Mutating a nanobody against a Pseudomonadaceae CHAD domain protein

Our target is a CHAD domain superfamily protein from Pseudomonadaceae: MLVDELIEQMVALEAELQACGKRLEARSDGEALHDLRVAVRRLRSILRPLRDLPDIGALEEVAAAVGHRSTSLRDTEVLIQELAARERPELGESRRQGLEAGYDALLAGPEWLLLRNALAAWPAICREARREGKLKGLGKHIRKELAKQRRKLGRELRDPNHDRHRLRVRIKRVRYAAEVYPDLSDLPDKAPKRLKEAQSALGDWHDCIQWLQRAGQEADLQPLCTAWRQALVDAEQRLDQALKPLLKAFPAD

The starting nanobody, numbered sequentially along its chain: QVQLVESGGGSVQAGGSLRLSCAASGNILDIYVIGWFRQAPGKEREGVAALLWLSGQTYYADSVKGRFTVSLDNAKNTVYLQMNSLKPEDTALYYCAAKVLYSRAGLLRPEQYDYWGQGTQVTVSA

Modelled complex:
């Protein structure tokens, strides 16, 4: 049952990624890259507890490469949306040509092509691993790996020296794992709500940092820095407010 | 790597002012916080002030609040420590330091900082 469910999800994700790629190639709508990245994120969340399993685990690194390759493109899309929201859409338009060239490079790149081929082959690889008895106790294995991530998050939340960039990544991993494995995640009762709130605050915080860093390199963004500095101050306050109840939702030990 | 060079130290009478500079170079996009620290003879290094590089927020030790001001010149990648109403107990070797880890803990604790300048002497005579 679990193995059959994983195969069904992978087949659906293959179809979804193919559709996102066609939408991105055609420039048919502005959400194609975002949807592609959401599908890659879901794929990675399914595969992350499987990384150490022979045969079926290697796909995670292939999916990760597409996520990393597309990060700067998505950051630019988010910046363009922010510039429009700040009533400076002309600054976004000046960046659009580079963005469109980046879409073409992604779709023609080796990372995307390898992911499509590897994902198409994965169901057969997974069925063979099951036939060879390599997937016995898969549910117990996944539960164990998710518990490791949950405990790491609890320790990082209690560490006064935690790195907020690493904490952001850990919170996302725990939250998305619970979305794809709700029955195996064993989250404390209030944790899902607190994870969502903390992830939102960390996202706002991260965006402000990205925009200010980019303004240090791209002079036409300098006029936005006063507003972005204030937004960063505000985002840090919201983040402090979100992390306290999240810590309380993850009891010690 | 982040490189930090302090300047502006010297001798002044009590009640006087000095402005220290800390010029940052190298991987300055990695900087989260610039801190000012001081060490008097026979004492441990102590935090004086901190400035969050991107937001400009500032923090001060109680012993210098109202007398010292930290600021950033983005065009020169230089942090200043304006020291007013100086007292003999402000006499110390002053350092700037850069923290690259995005942790809010210990903004005035020297062990939280990754890169250090060589220091500049401030002497306040009675």
């Amino acid at each position: 049952m679990l193995v059959d469910e994983l195969i069904e999800q992978m087949v659906a994700l293959e179809a979804e990624l193919q559709a996102c790629g066609k939408r991105l190639e055609a420039r048919s709508d502005g959400e194609a890259l975002h949807d592609l990245r959401v599908a890659v994120r879901r794929l990675r969340s399914i595969l992350r507890p499987l990384r150490d399993l022979p045969d079926i685990g290697a796909l995670e690194e292939v999916a990760a490469a597409v996520g990393h390759r597309s990060t700067s493109l998505r950051d630019t899309e988010v910046l363009i949306q922010e510039l429009a929201a700040r009533e400076r859409p002309e600054l976004g338009e000046s960046r659009r040509q580079g963005l469109e060239a980046g879409y073409d490079a992604l779709l023609a790149g080796p990372e995307w092509l390898l992911l499509r081929n590897a994902l198409a082959a994965w169901p057969a690889i997974c069925r063979e691993a099951r036939r060879e008895g390599k997937l016995k106790g898969l549910g117990k294995h996944i539960r164990k790996e998710l518990a490791k991530q949950r405990r790491k998050l609890g320790r990082e939340l209690r560490d006064p020296n935690h790195d907020r960039h690493r904490l952001r990544v850990r919170i996302k991993r725990v939250r998305y794992a619970a979305e794809v494995y709700p029955d195996l995640s064993d989250l404390p009762d209030k944790a899902p709500k607190r994870l969502k709130e903390a992830q939102s605050a960390l996202g706002d915080w991260h965006d402000c940092i990205q925009w200010l860093q980019r303004a240090g390199q791209e002079a036409d963004l300098q006029p936005l820095c006063t507003a972005w500095r204030q937004a960063l101050v505000d985002a840090e306050q919201r983040l402090d407010q979100a992390l306290k109840p999240l810590l309380k939702a993850f009891p010690a030990d | 790597q982040v490189q930090l060079v302090e300047s502006g130290g010297g001798s002044v009478q009590a009640g006087g002012s000095l402005r220290l500079s800390c010029a940052a170079s190298g991987n300055i996009l990695d900087i989260y916080v610039i801190g000012w620290f001081r060490q008097a003879p026979g004492k441990e290094r102590e935090g004086v002030a901190a400035l969050l590089w991107l937001s400009g927020q500032t923090y001060y030790a109680d012993s210098v609040k109202g007398r010292f001001t930290v600021s950033l010149d983005n065009a020169k990648n230089t942090v200043y420590l304006q020291m007013n109403s100086l007292k003999p107990e402000d006499t110390a070797l002053y350092y700037c330091a850069a923290k690259v880890l995005y942790s809010r803990a210990g903004l005035l604790r020297p062990e939280q900082y990754d890169y250090w300048g060589q220091g500049t002497q401030v002497t306040v005579s009675a």

Every structure and binding effect here is a computed prediction, not a measurement.

1. We begin with Gln112 to Glu in the binder's CDR3, where the glutamine hydrogen-bonds to target Asn161. The predicted effect on binding, judged against the starting design, our reference, is a reduction. Glu112 only grazes Asn161, perhaps because a carboxylate cannot donate a hydrogen bond as an amide can.

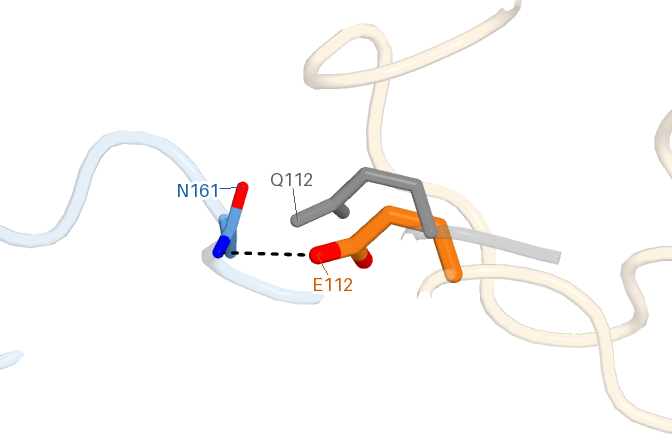
Gln112 to Glu beside Asn161, with the old side chain gray, the new one orange and target residues blue. Here and below, any dashes link polar atoms that lie close in one sampled model; the text goes by what most predictions agree on, which may be fewer bonds.

2. Next we pair Gln112 to Lys, at that Asn161 contact, with Ile28 to Thr, a CDR1 position with no lasting target contact. For this variant, binding probably persists unchanged. Thr28 stays clear, and Lys112, a donor, keeps the hydrogen bond, which may explain the tie. The reference stands.

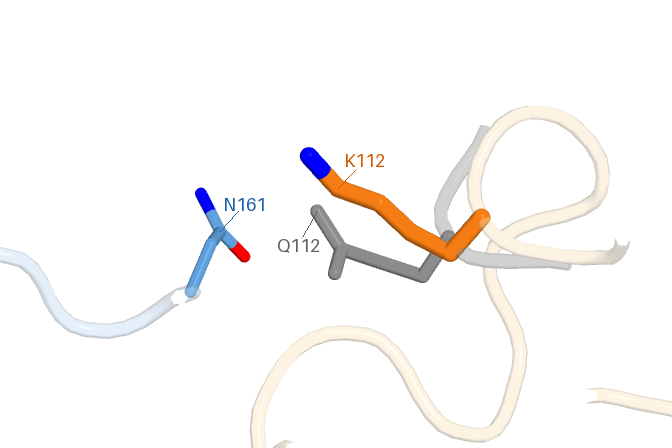
Gln112 to Lys beside target Asn161.

3. Now we make Leu29 to Gln, Leu54 to Val and Ser103 to Arg. On the target, Leu29 meets Gln213 and Gln217, CDR2's Leu54 lies against Ile209, Leu212 and Gln213, and Ser103 hydrogen-bonds to the Pro160 backbone. Compared with the reference, this binder shows a large loss of predicted affinity. No reliable pose emerges. Valine may be too short or arginine too bulky, but we cannot separate the mutations.

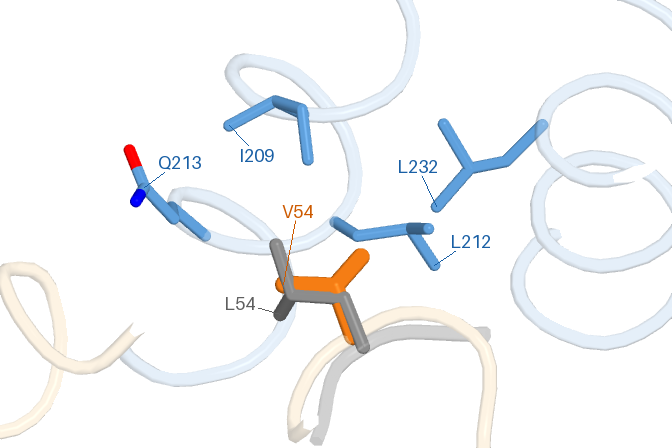
Leu54 to Val among target Ile209, Leu212, Gln213 and Leu232.

4. The binder is changed by Leu29 to Tyr and Ser103 to Thr, at the contacts with target Gln213 and Pro160. What follows for predicted binding is no net effect, so the reference stays. Tyr29 keeps the backbone hydrogen bond to Gln213, and Thr103 rests on Asn161 and His162. Binder Arg104 and Ala105 gain backbone bonds to Pro160, while Arg104 loses its salt bridge to target Glu236. Gains and losses may cancel.

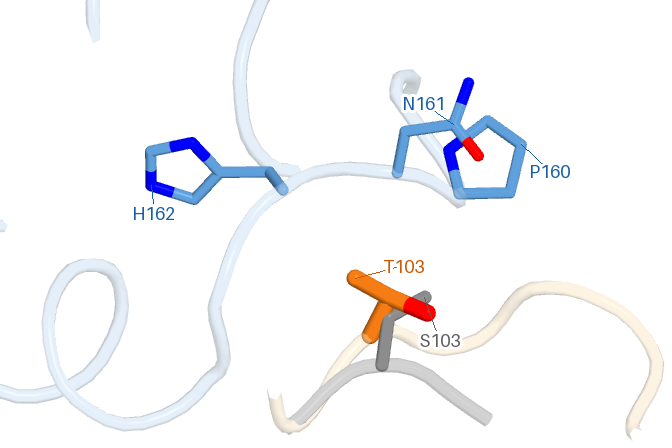
Ser103 to Thr beside target Pro160, Asn161 and His162.

5. Arg104 to Trp replaces that salt-bridging residue, which also sits near the like charge of target Arg164. What this does to modelled binding is weaken it. The pose becomes uncertain. Since the previous variant lost the bridge without penalty, the bulky indole may be part of the trouble.

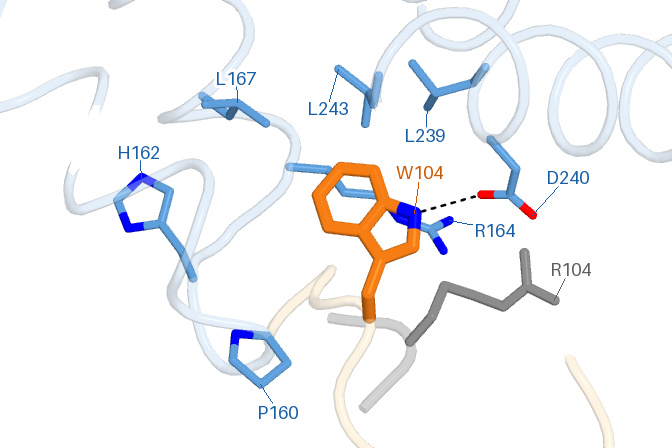
Arg104 to Trp amid target residues including Pro160, Arg164, Leu239 and Asp240.

6. We combine Leu29 to Ile, beside target Gln213 and Gln217, with Ser55 to Tyr in CDR2, where serine touches only target Leu232. As a result, predicted affinity increases, and this becomes the reference. Ile29 keeps the backbone bond to Gln213. Tyr55 packs against Leu232 and Glu236 and hydrogen-bonds to Trp205 and Glu236, although binder Gln57 leaves target Val233. A ring that carries a hydroxyl to polar partners plausibly helps, though neither mutation is tested alone.

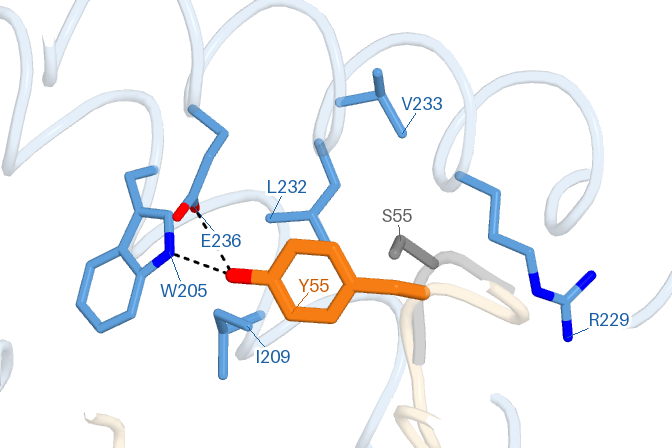
Ser55 to Tyr among target Trp205, Ile209, Arg229, Leu232, Val233 and Glu236.

7. In CDR3 we make Leu101 to Arg, Ala105 to Tyr and Gln112 to Leu. Leu101 rests on target Asp163 and Ala105 on Asn161, which Gln112 now only brushes. The predicted effect on binding is an improvement, and all three carry forward. Arg101 spans Asn161 and Asp163 despite nearby target Arg166, Tyr105 covers Pro160 and Asn161, and Leu112 remains marginal. Binder Tyr102 and Ser103 gain hydrogen bonds to Gln213 and Asn161, respectively. Fuller coverage of this target loop may explain the shared gain.

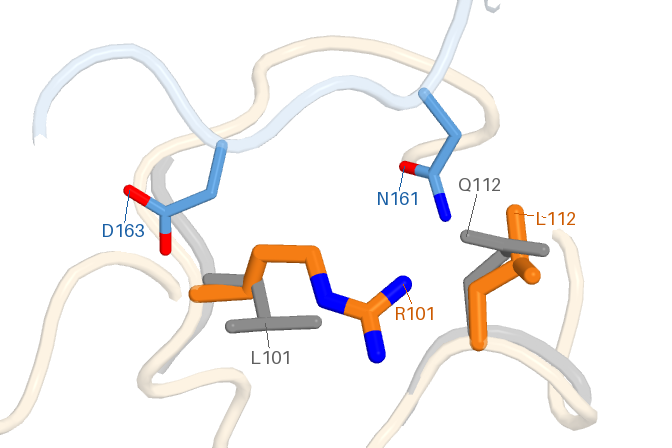
Leu101 to Arg and Gln112 to Leu beside target Asn161 and Asp163.

8. Gly56 to Leu adds a CDR2 side chain where the binder scarcely reaches target Arg229. For this variant, binding probably improves, making it the reference. Leu56 packs against Arg229, whose long aliphatic stem likely offers a hydrophobic surface. Here a single mutation earns the credit.

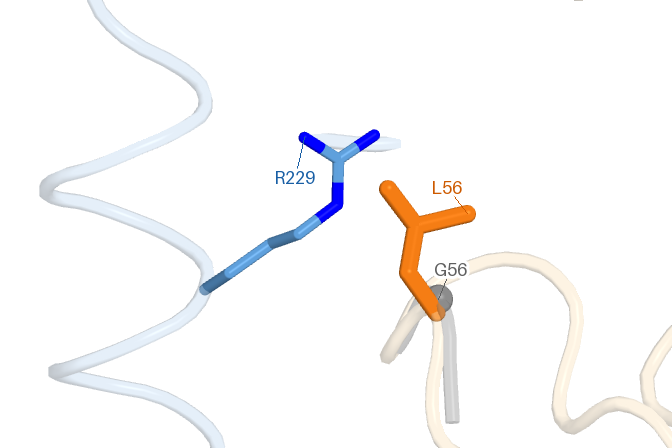
Gly56 to Leu beside target Arg229.

9. Next come Leu54 to Ile, Leu56 to Ser and Leu112 to Gly. Leu54 sits on the target's Ile209 patch, Leu56 on Arg229, and Leu112 at the edge of Asn161. Against the reference, this binder shows a large loss of predicted affinity. Yet Ile54 keeps the same partners, and Ser56 even hydrogen-bonds to Arg229. Gly112 loses touch, and binder Tyr102 and Arg104 lose packing on target Asp163 and Glu236. These modest shifts do not fully explain the drop.

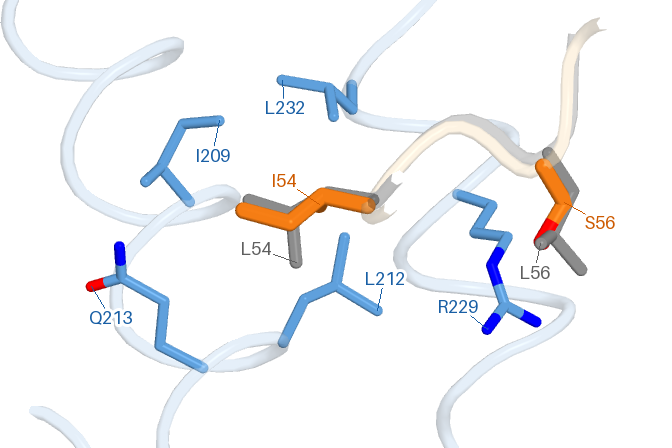
Leu54 to Ile and Leu56 to Ser near target Ile209, Leu212, Gln213, Arg229 and Leu232.

10. The binder is changed by Tyr32 to Leu and Tyr55 to His. Tyr32, in CDR1, skims target Arg164, Trp205, Ile209 and Glu236, while Tyr55 bonds to Trp205 and Glu236. What follows for predicted binding is severe impairment. Leu32 makes no lasting contact, His55 keeps Glu236 but misses Trp205, and binder Tyr102 loses its backbone bond to target Asp163. Tyr32 may help support the binding loops despite its light contacts.

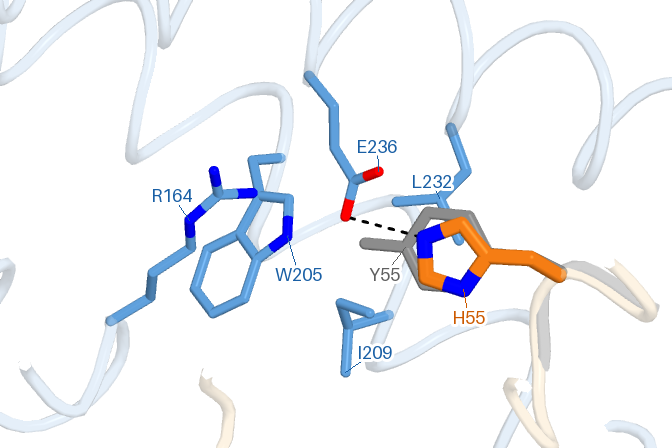
Tyr55 to His among target Arg164, Trp205, Ile209, Leu232 and Glu236.

11. Tyr55 to Lys and Leu56 to Asp put charges where the binder meets target Trp205, Leu232, Glu236 and Arg229. What they do to modelled binding is weaken it greatly. No dependable pose is found. Pairing with Glu236 and Arg229 looks attractive on paper, but may not repay the lost packing and the cost of burying charges.

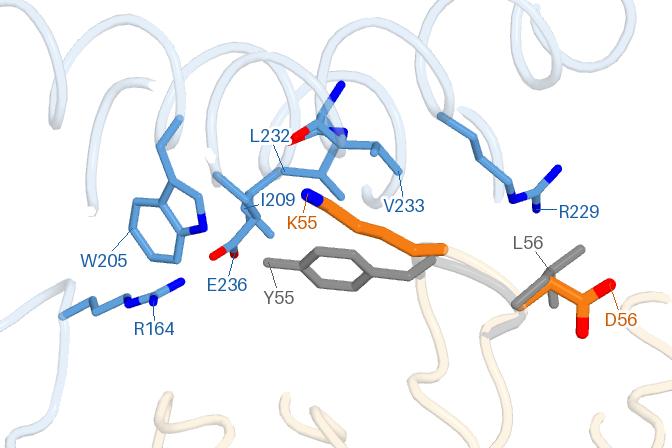
Tyr55 to Lys and Leu56 to Asp, laid onto the reference pose near target Trp205, Arg229, Leu232 and Glu236.

12. We try Tyr55 to Leu, at the bonds to target Trp205 and Glu236, with Tyr105 to Gln, over Pro160 and Asn161. As a result, predicted affinity decreases. Gln105 keeps both partners, but Leu55 only packs on Arg229 and Leu232. Binder Tyr102 and Ser103 lose their bonds to Gln213 and Asn161, while Arg104 gains a salt bridge to target Asp240. Hydrophobic bulk alone at position 55 seems insufficient, though Gln105 may share the blame.

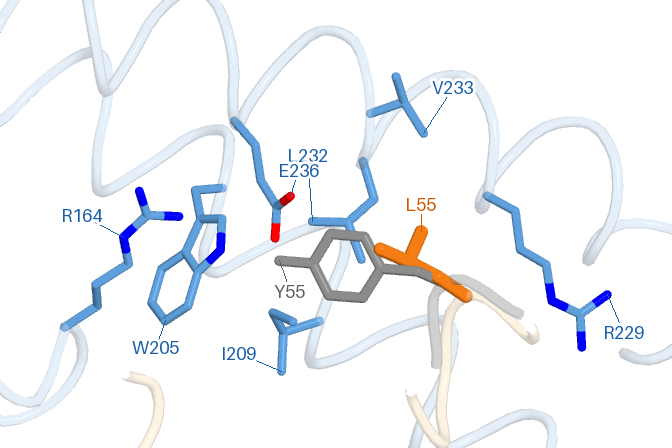
Tyr55 to Leu among target residues including Trp205, Arg229, Leu232 and Glu236.

13. Here we make Tyr32 to Pro, Tyr55 to Lys and Arg101 to Phe. Both tyrosines border target Trp205 and Glu236, and Arg101 hydrogen-bonds to the Asn161 backbone. The predicted effect on binding is a large reduction. The complex has no trustworthy pose. Proline may distort CDR1, and the other two mutations remove hydrogen-bonding residues, so any could contribute.

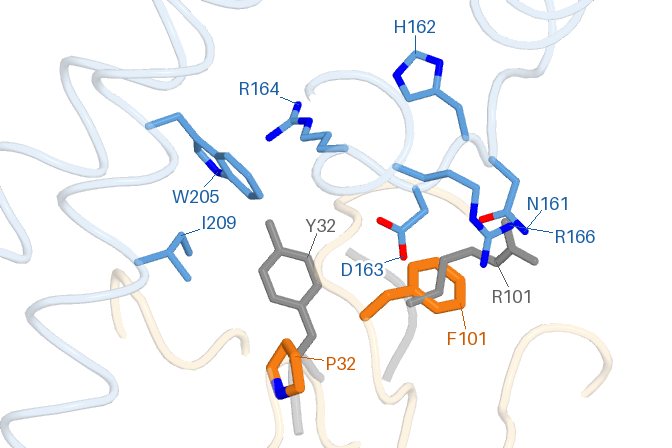
Arg101 to Phe and Tyr32 to Pro, laid onto the reference pose near target Asn161, Asp163, Arg164, Trp205 and Ile209.

14. Ile29 to Leu, Tyr55 to Ser and Tyr105 to Ala restore starting residues at the contacts with target Gln213, Trp205 and Pro160. For this variant, binding probably deteriorates. Leu29 regains Gln217, but Ser55 touches only Leu232, Ala105 only Pro160, and binder Tyr102 loses target Asp163. Losing the two aromatic rings is the likeliest reason.

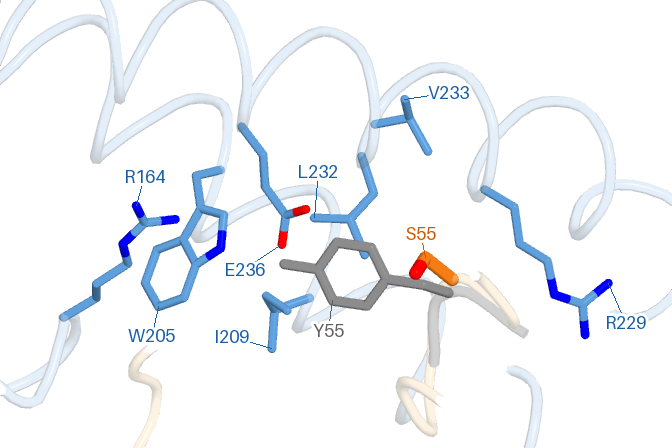
Tyr55 to Ser among target residues including Trp205, Leu232 and Glu236.

The best design is variant 8, carrying Leu29 to Ile, Ser55 to Tyr, Gly56 to Leu, Leu101 to Arg, Ala105 to Tyr and Gln112 to Leu. It has a confidently modelled interface and is predicted to bind far better than the start: QVQLVESGGGSVQAGGSLRLSCAASGNIIDIYVIGWFRQAPGKEREGVAALLWLYLQTYYADSVKGRFTVSLDNAKNTVYLQMNSLKPEDTALYYCAAKVRYSRYGLLRPELYDYWGQGTQVTVSA

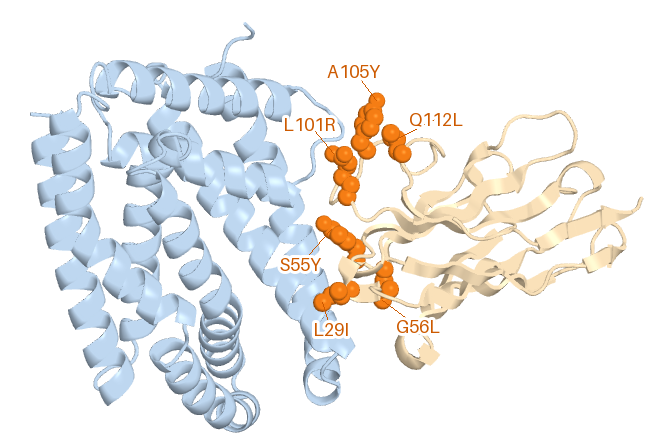
The final complex, with the target pale blue, the binder pale orange and the mutated side chains as orange spheres.

So what does this target want? Along its helices, the predictions favor binder Leu54 on Ile209 and Leu212, leucine at 56 against Arg229, and tyrosine at 55, combining packing with hydrogen bonds to Trp205 and Glu236. Position 29 bonds to Gln213 through its backbone and accepts several large, uncharged side chains.

At the target loop from Pro160 to Asp163, they favor a long hydrogen-bond donor such as Arg101, a small hydroxyl residue at 103 and an aromatic Tyr105. Binder Tyr102, never mutated, links that loop to the helices, and Arg104 pairs with target Glu236.

The predictions argue against tryptophan at binder position 104 and glutamate at 112. On the evidence of combined mutations only, they also discourage charges at 55 and 56, beta-branched residues at 54, and replacing Tyr32 or Tyr55.